# A minibinder for ApaG, side chain by side chain

The target was the protein ApaG from Acidithiobacillus ferrooxidans: MEDQPPTEIQISVETRYLPEQSSPEQEHFAFAYQITMQNNGPQTAQLLSRHWIITDAEGHVQEVKGPGVVGEQPTLQPGQRFRYTSGSVLSTPVGSMHGTFEWVSDTGESFVVPIPAFRLAAATVFH

The starting design was a 63-residue minibinder: MEEEFRRYLPILIYGIDKVKSQLPPGYRVVDFPLVEKNGKYYFIMIAEDKDGNVEELKVKLEL

The site lay mostly on ApaG's β-strands. The binder's first helix rested against a surface that included the target's Ala32, Gln34 and Thr85, while its first strand formed backbone hydrogen bonds with the target's Thr85, Gly87 and Val89. A second binder strand sat near the target's Gln62, Val64 and Val70. All structures and binding outcomes here were computed rather than measured.

## The helix and the first strand

The E4Q design underperformed the starting design in predicted binding. Near the beginning of the binder's helix, Glu4 had formed a salt bridge with the target's Arg83. Glutamine is similar in size but neutral, so the lost charge may explain the drop, although this design could not be placed reliably on the target. Glu4 stayed.

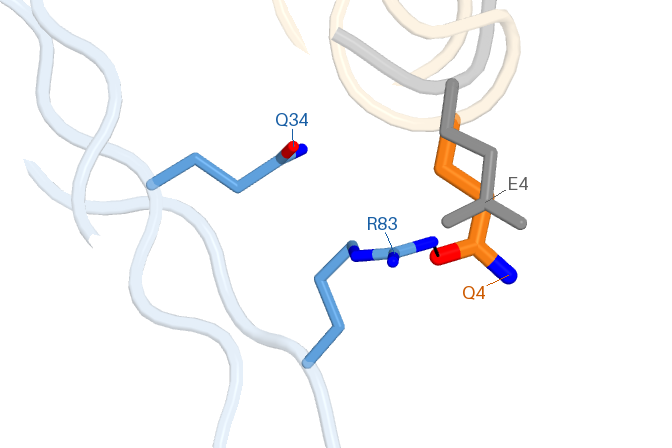
E4Q near the target's Gln34 and Arg83, with the old side chain in gray, the new one in orange and target residues in blue. Throughout, dashed lines are the polar contacts of just the one model drawn; the description keeps to bonds found in a majority of the models.

With I16F and D31Q, the binder was predicted to bind far more strongly than the starting design. In the helix, Phe16 leaned on the target's Gln21 as isoleucine had. In the first strand, Gln31 kept aspartate's hydrogen bond to the target's Tyr33, gave up the one to Ser86 and reached Val64. A longer, neutral side chain may suit that partly hydrophobic spot, but the credit could not be divided between the replacements. The binder's Glu2 and Asp17 also gained polar contacts, and both replacements were carried forward.

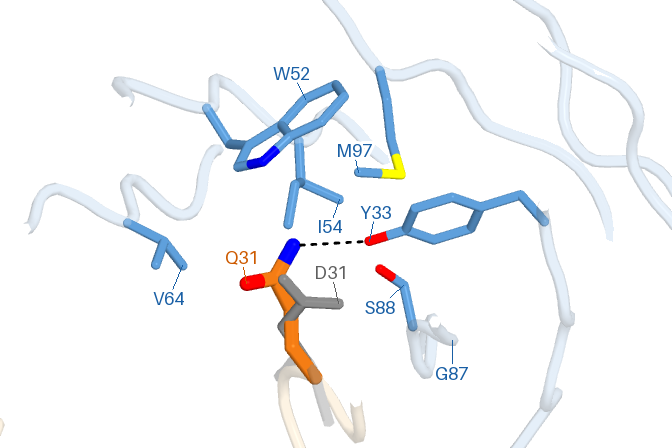
D31Q among the target's Tyr33, Trp52, Ile54 and Val64.

Introducing L12Q and P33L greatly decreased predicted affinity relative to the best design so far. The helix's Leu12 had nestled against the target's Ala32, Thr85 and Ser86, which glutamine only grazed. On the first strand, Leu33 made fuller contact than proline had, meeting the target's Val70, Tyr84 and Ser86. Losing either leucine's hydrophobic fit or proline's backbone constraint could have been costly. Neither replacement was kept.

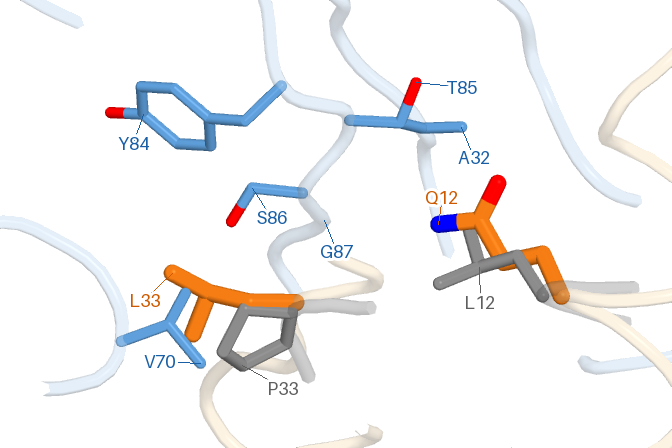
P33L and L12Q, with the target's Ala32, Val70 and Tyr84 through Gly87.

In the F16S and L34N design, the modelled interaction was greatly weakened. The binder's Phe16 had rested on the target's Gln21, and Leu34 had paired its backbone with the target's Thr85. The new complex was too uncertain to read contacts from. Trading two hydrophobic side chains for polar ones may have harmed the interface or the binder's own fold, and both replacements were dropped.

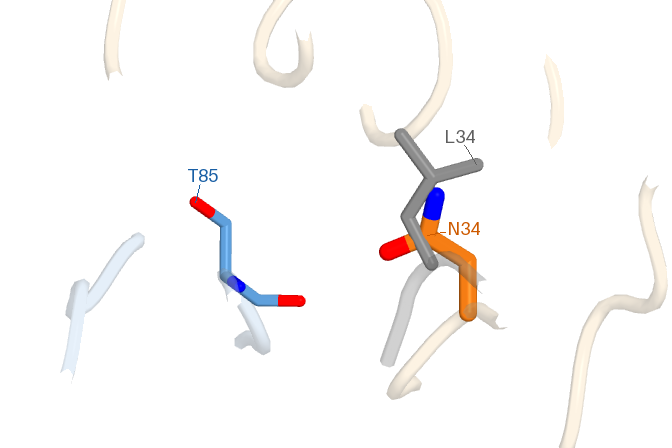
L34N beside the target's Thr85.

## Along the helix and its neighbors

The E2N design roughly matched the best design so far in predicted binding. In the loop before the binder's helix, Glu2 had hydrogen-bonded to the target's Glu14 and Gln34 and formed a salt bridge with Arg83. Asparagine bonded to the first two but lost Arg83, suggesting that this particular salt bridge was dispensable. With nothing gained, Glu2 stayed.

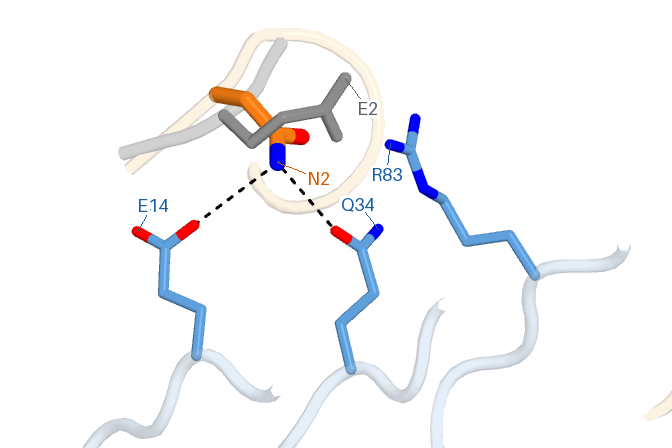
E2N with the target's Glu14, Gln34 and Arg83.

With Y8Q and F16Y, both in the helix, the binder was predicted to bind more strongly than the best design so far. Tyr8 had lain against the target's Thr85, whereas Gln8 formed a hydrogen bond with it, a natural pairing for an amide and a polar residue. Tyr16 met the target's Gln21 as phenylalanine had. Farther away, the binder's Val35 and Lys37 picked up contact with the target's Glu72. Both replacements were carried forward.

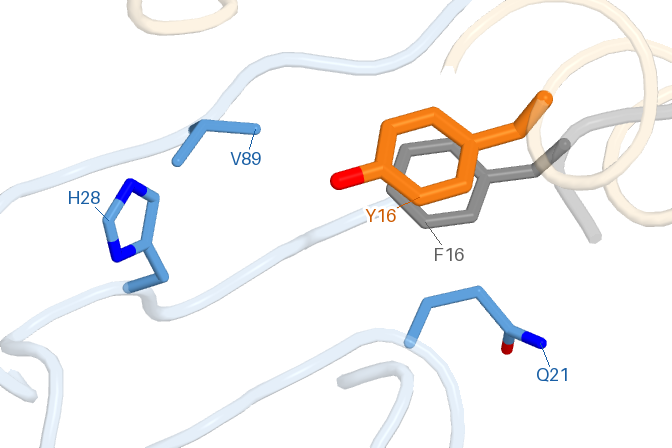
F16Y near the target's Gln21, His28 and Val89.

Introducing S21P and Y42F left predicted affinity about the same. Neither serine nor proline at helix position 21 made lasting contact with ApaG. In the second strand, Tyr42 had only brushed the target's Val70, and phenylalanine made no consistent contact. There was probably little at stake at either position, and neither replacement was kept.

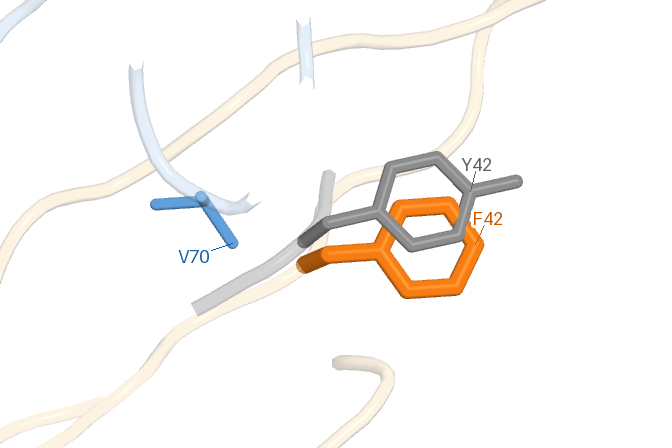
Y42F and the target's Val70.

## Across the target's strands

In the L12H and P33N design, the computed interaction was greatly weakened. The binder's His12 touched the target's Thr85 and hydrogen-bonded to its backbone, but lacked leucine's contacts with Ala32 and Ser86. Asn33 kept proline's contact with the target's Val70 and added Ser86. Once again, a polar residue may have been a poor substitute for Leu12, but Pro33 had changed alongside it both times, so either could be responsible. The originals stayed.

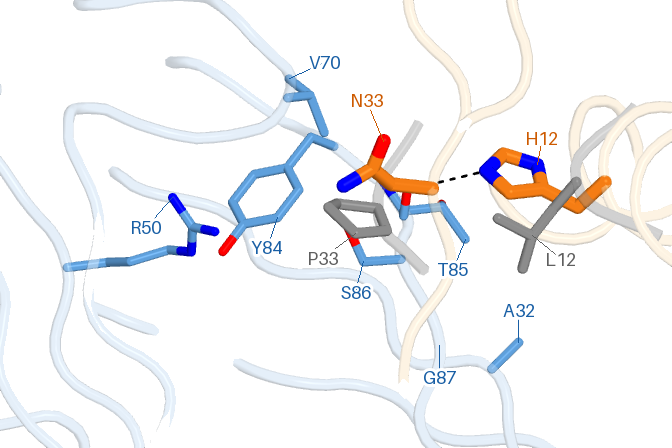
P33N and L12H, with the target's Ala32, Val70, Thr85 and Ser86.

The V30Q and F43K design fell far below the best design so far in predicted binding. In the first strand, Gln30 retained valine's backbone hydrogen bond with the target's Val89 but lost its contact with Gln62. In the second, Phe43 had merely skimmed the target's Val70, and lysine found no steady partner. These modest changes hardly explain so large a drop. Valine and phenylalanine both suit β-strands, so the binder's own sheet may have suffered. Both replacements were discarded.

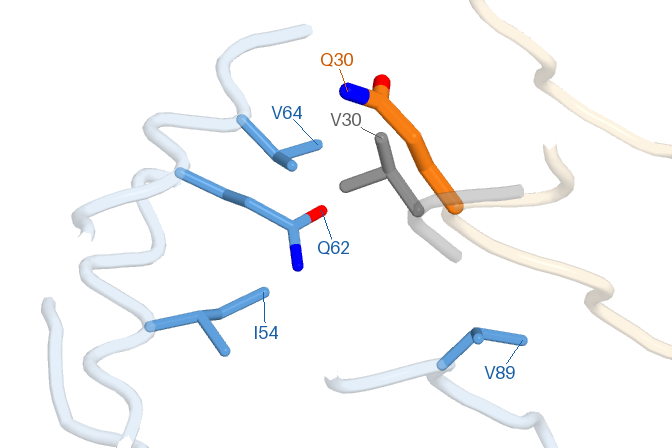
V30Q with the target's Ile54, Gln62, Val64 and Val89.

## Around the target's Gln21

With E2Q and I13H, the binder was expected to bind more weakly than the best design so far. Gln2 exchanged glutamate's salt bridge with the target's Arg83 for a hydrogen bond and lost the bond to Gln34. In the helix, His13 met the target's Leu18 and Gln21 as isoleucine had, but neighboring Leu12 lost touch with the target's Thr85 and Ser86. Since E2N had been tolerated, the likelier cause was a polar histidine against the hydrophobic Leu18, though I13H was never tested alone. Neither was kept.

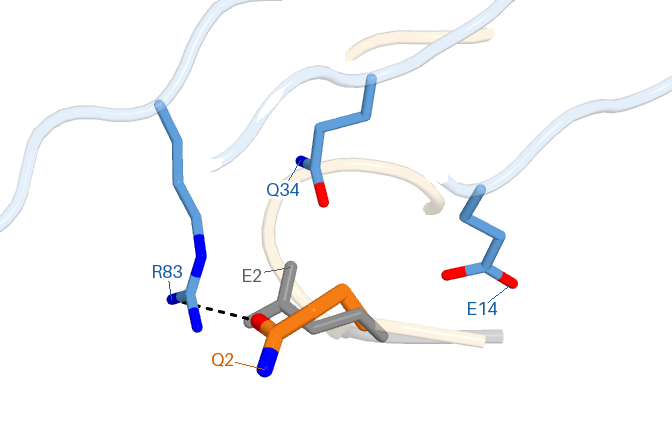
E2Q beside the target's Glu14, Gln34 and Arg83.

Introducing Y16F left predicted affinity essentially unchanged. Either ring rested on the target's Gln21, and phenylalanine also reached Val89. This design undid half of the earlier Y8Q and F16Y pair, suggesting that the tyrosine hydroxyl mattered little and that Y8Q had supplied most of that gain. Tyr16 remained.

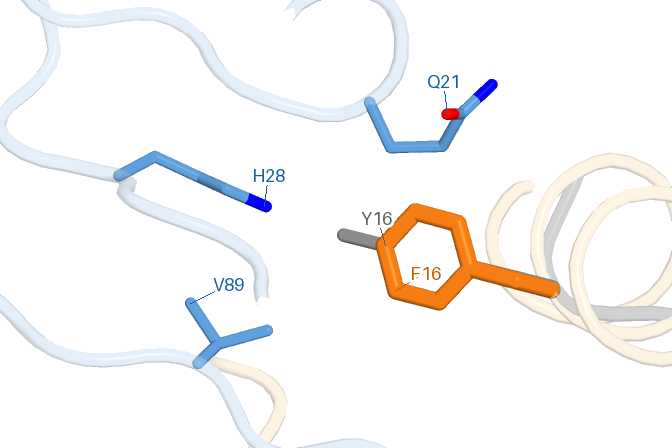
Y16F with the target's Gln21, His28 and Val89.

## The Val70 loop and the second strand

In the Q8T and V35F design, the modelled interaction was preserved. The helix's Thr8 hydrogen-bonded to the target's Thr85 as glutamine had, and also sat snugly against it. In the first strand, Val35 had touched the target's Val69, Val70 and Glu72, whereas the bulkier phenylalanine met only Val70. The binder's Lys37 also lost its salt bridge with the target's Glu72. The replacements may have been individually harmless or may have offset each other, and neither was adopted.

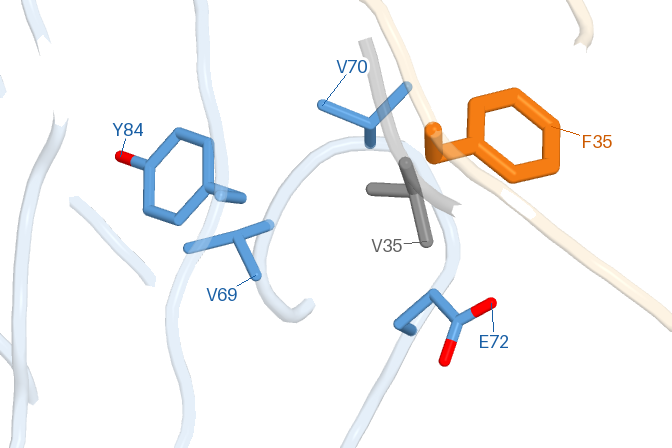
V35F near the target's Val69, Val70, Glu72 and Tyr84.

The I44Q design slightly outperformed the best design so far in predicted binding. At this second-strand position, both isoleucine and glutamine lay against the target's Val70, so the contacts did not explain the small gain. Glutamine may have offered enough hydrocarbon to meet the valine while its amide suited nearby water. I44Q was carried forward.

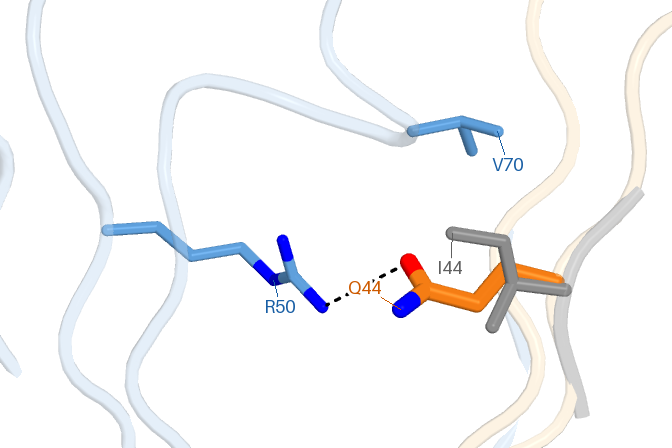
I44Q with the target's Arg50 and Val70.

With E48Q, the binder was predicted to bind about as strongly as the best design so far. Farther along the second strand, glutamate and glutamine alike made only glancing contact with the target's Gln62 and Glu63. The charge seemed to matter little at this fringe, and Glu48 stayed.

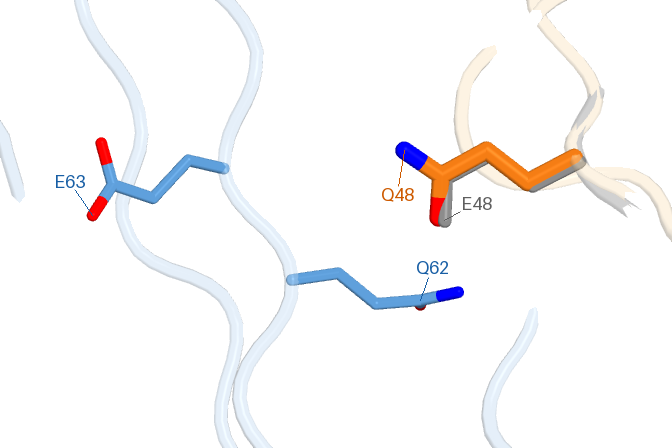
E48Q beside the target's Gln62 and Glu63.

Introducing Y42F on its own left predicted affinity about where it was. Both rings only grazed the target's Val70, so the hydroxyl apparently contributed little, consistent with the earlier pairing with S21P. Tyr42 was retained.

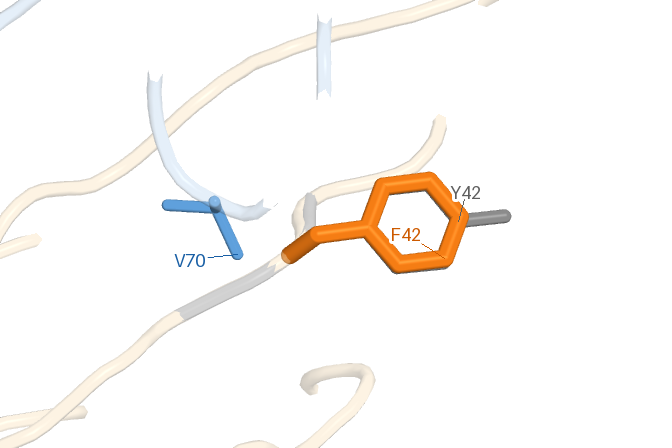
Y42F near the target's Val70.

## What ApaG wants from a binder

The best design overall carried Y8Q, I16Y, D31Q and I44Q. Its interface was modelled with confidence, and it was predicted to bind far more strongly than the starting design.

Its sequence was: MEEEFRRQLPILIYGYDKVKSQLPPGYRVVQFPLVEKNGKYYFQMIAEDKDGNVEELKVKLEL

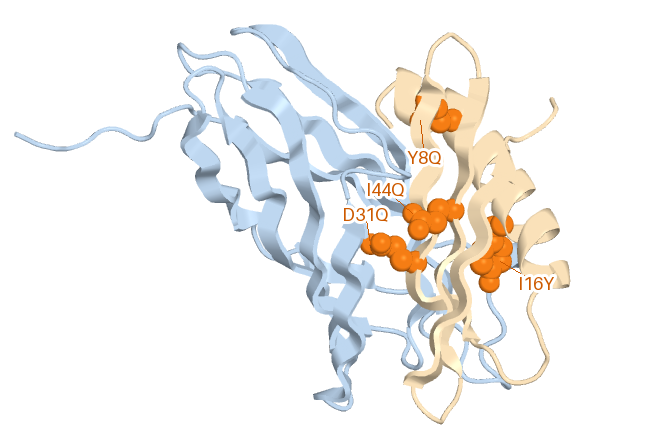
The whole final complex, with ApaG in pale blue, the binder in pale orange and the side chains that differ from the start as orange spheres.

The predictions favored a helix with a hydrophobic face. The binder's Phe5, never varied, lay across the target's Glu14 to Arg16 and Ala32 to Gln34. Leu12 covered the target's Ala32, Thr85 and Ser86, Ile13 met the target's Leu18, and either phenylalanine or tyrosine at position 16 suited the target's Gln21. Beside that face, they favored an acidic residue at position 4 for the target's Arg83 and a hydrogen-bonding glutamine, or perhaps threonine, at position 8 for the target's Thr85.

In the first strand, binder positions 30, 32 and 34 supplied the backbone pairing with the target. The favored designs kept Val30 and Pro33, with a neutral glutamine at 31 reaching the target's Tyr33 and Val64. Glutamine at 44 gave a small predicted advantage, while E2N and the replacements at 21, 42 and 48 made little difference.

The predictions argued against removing the charge at binder position 4, disturbing the Leu12 and Pro33 pair, or putting polar residues in place of the hydrophobic or aromatic ones at 13, 16, 30, 34 and 43. Except for position 4, those warnings came from paired replacements, so they applied most firmly to the combinations tried.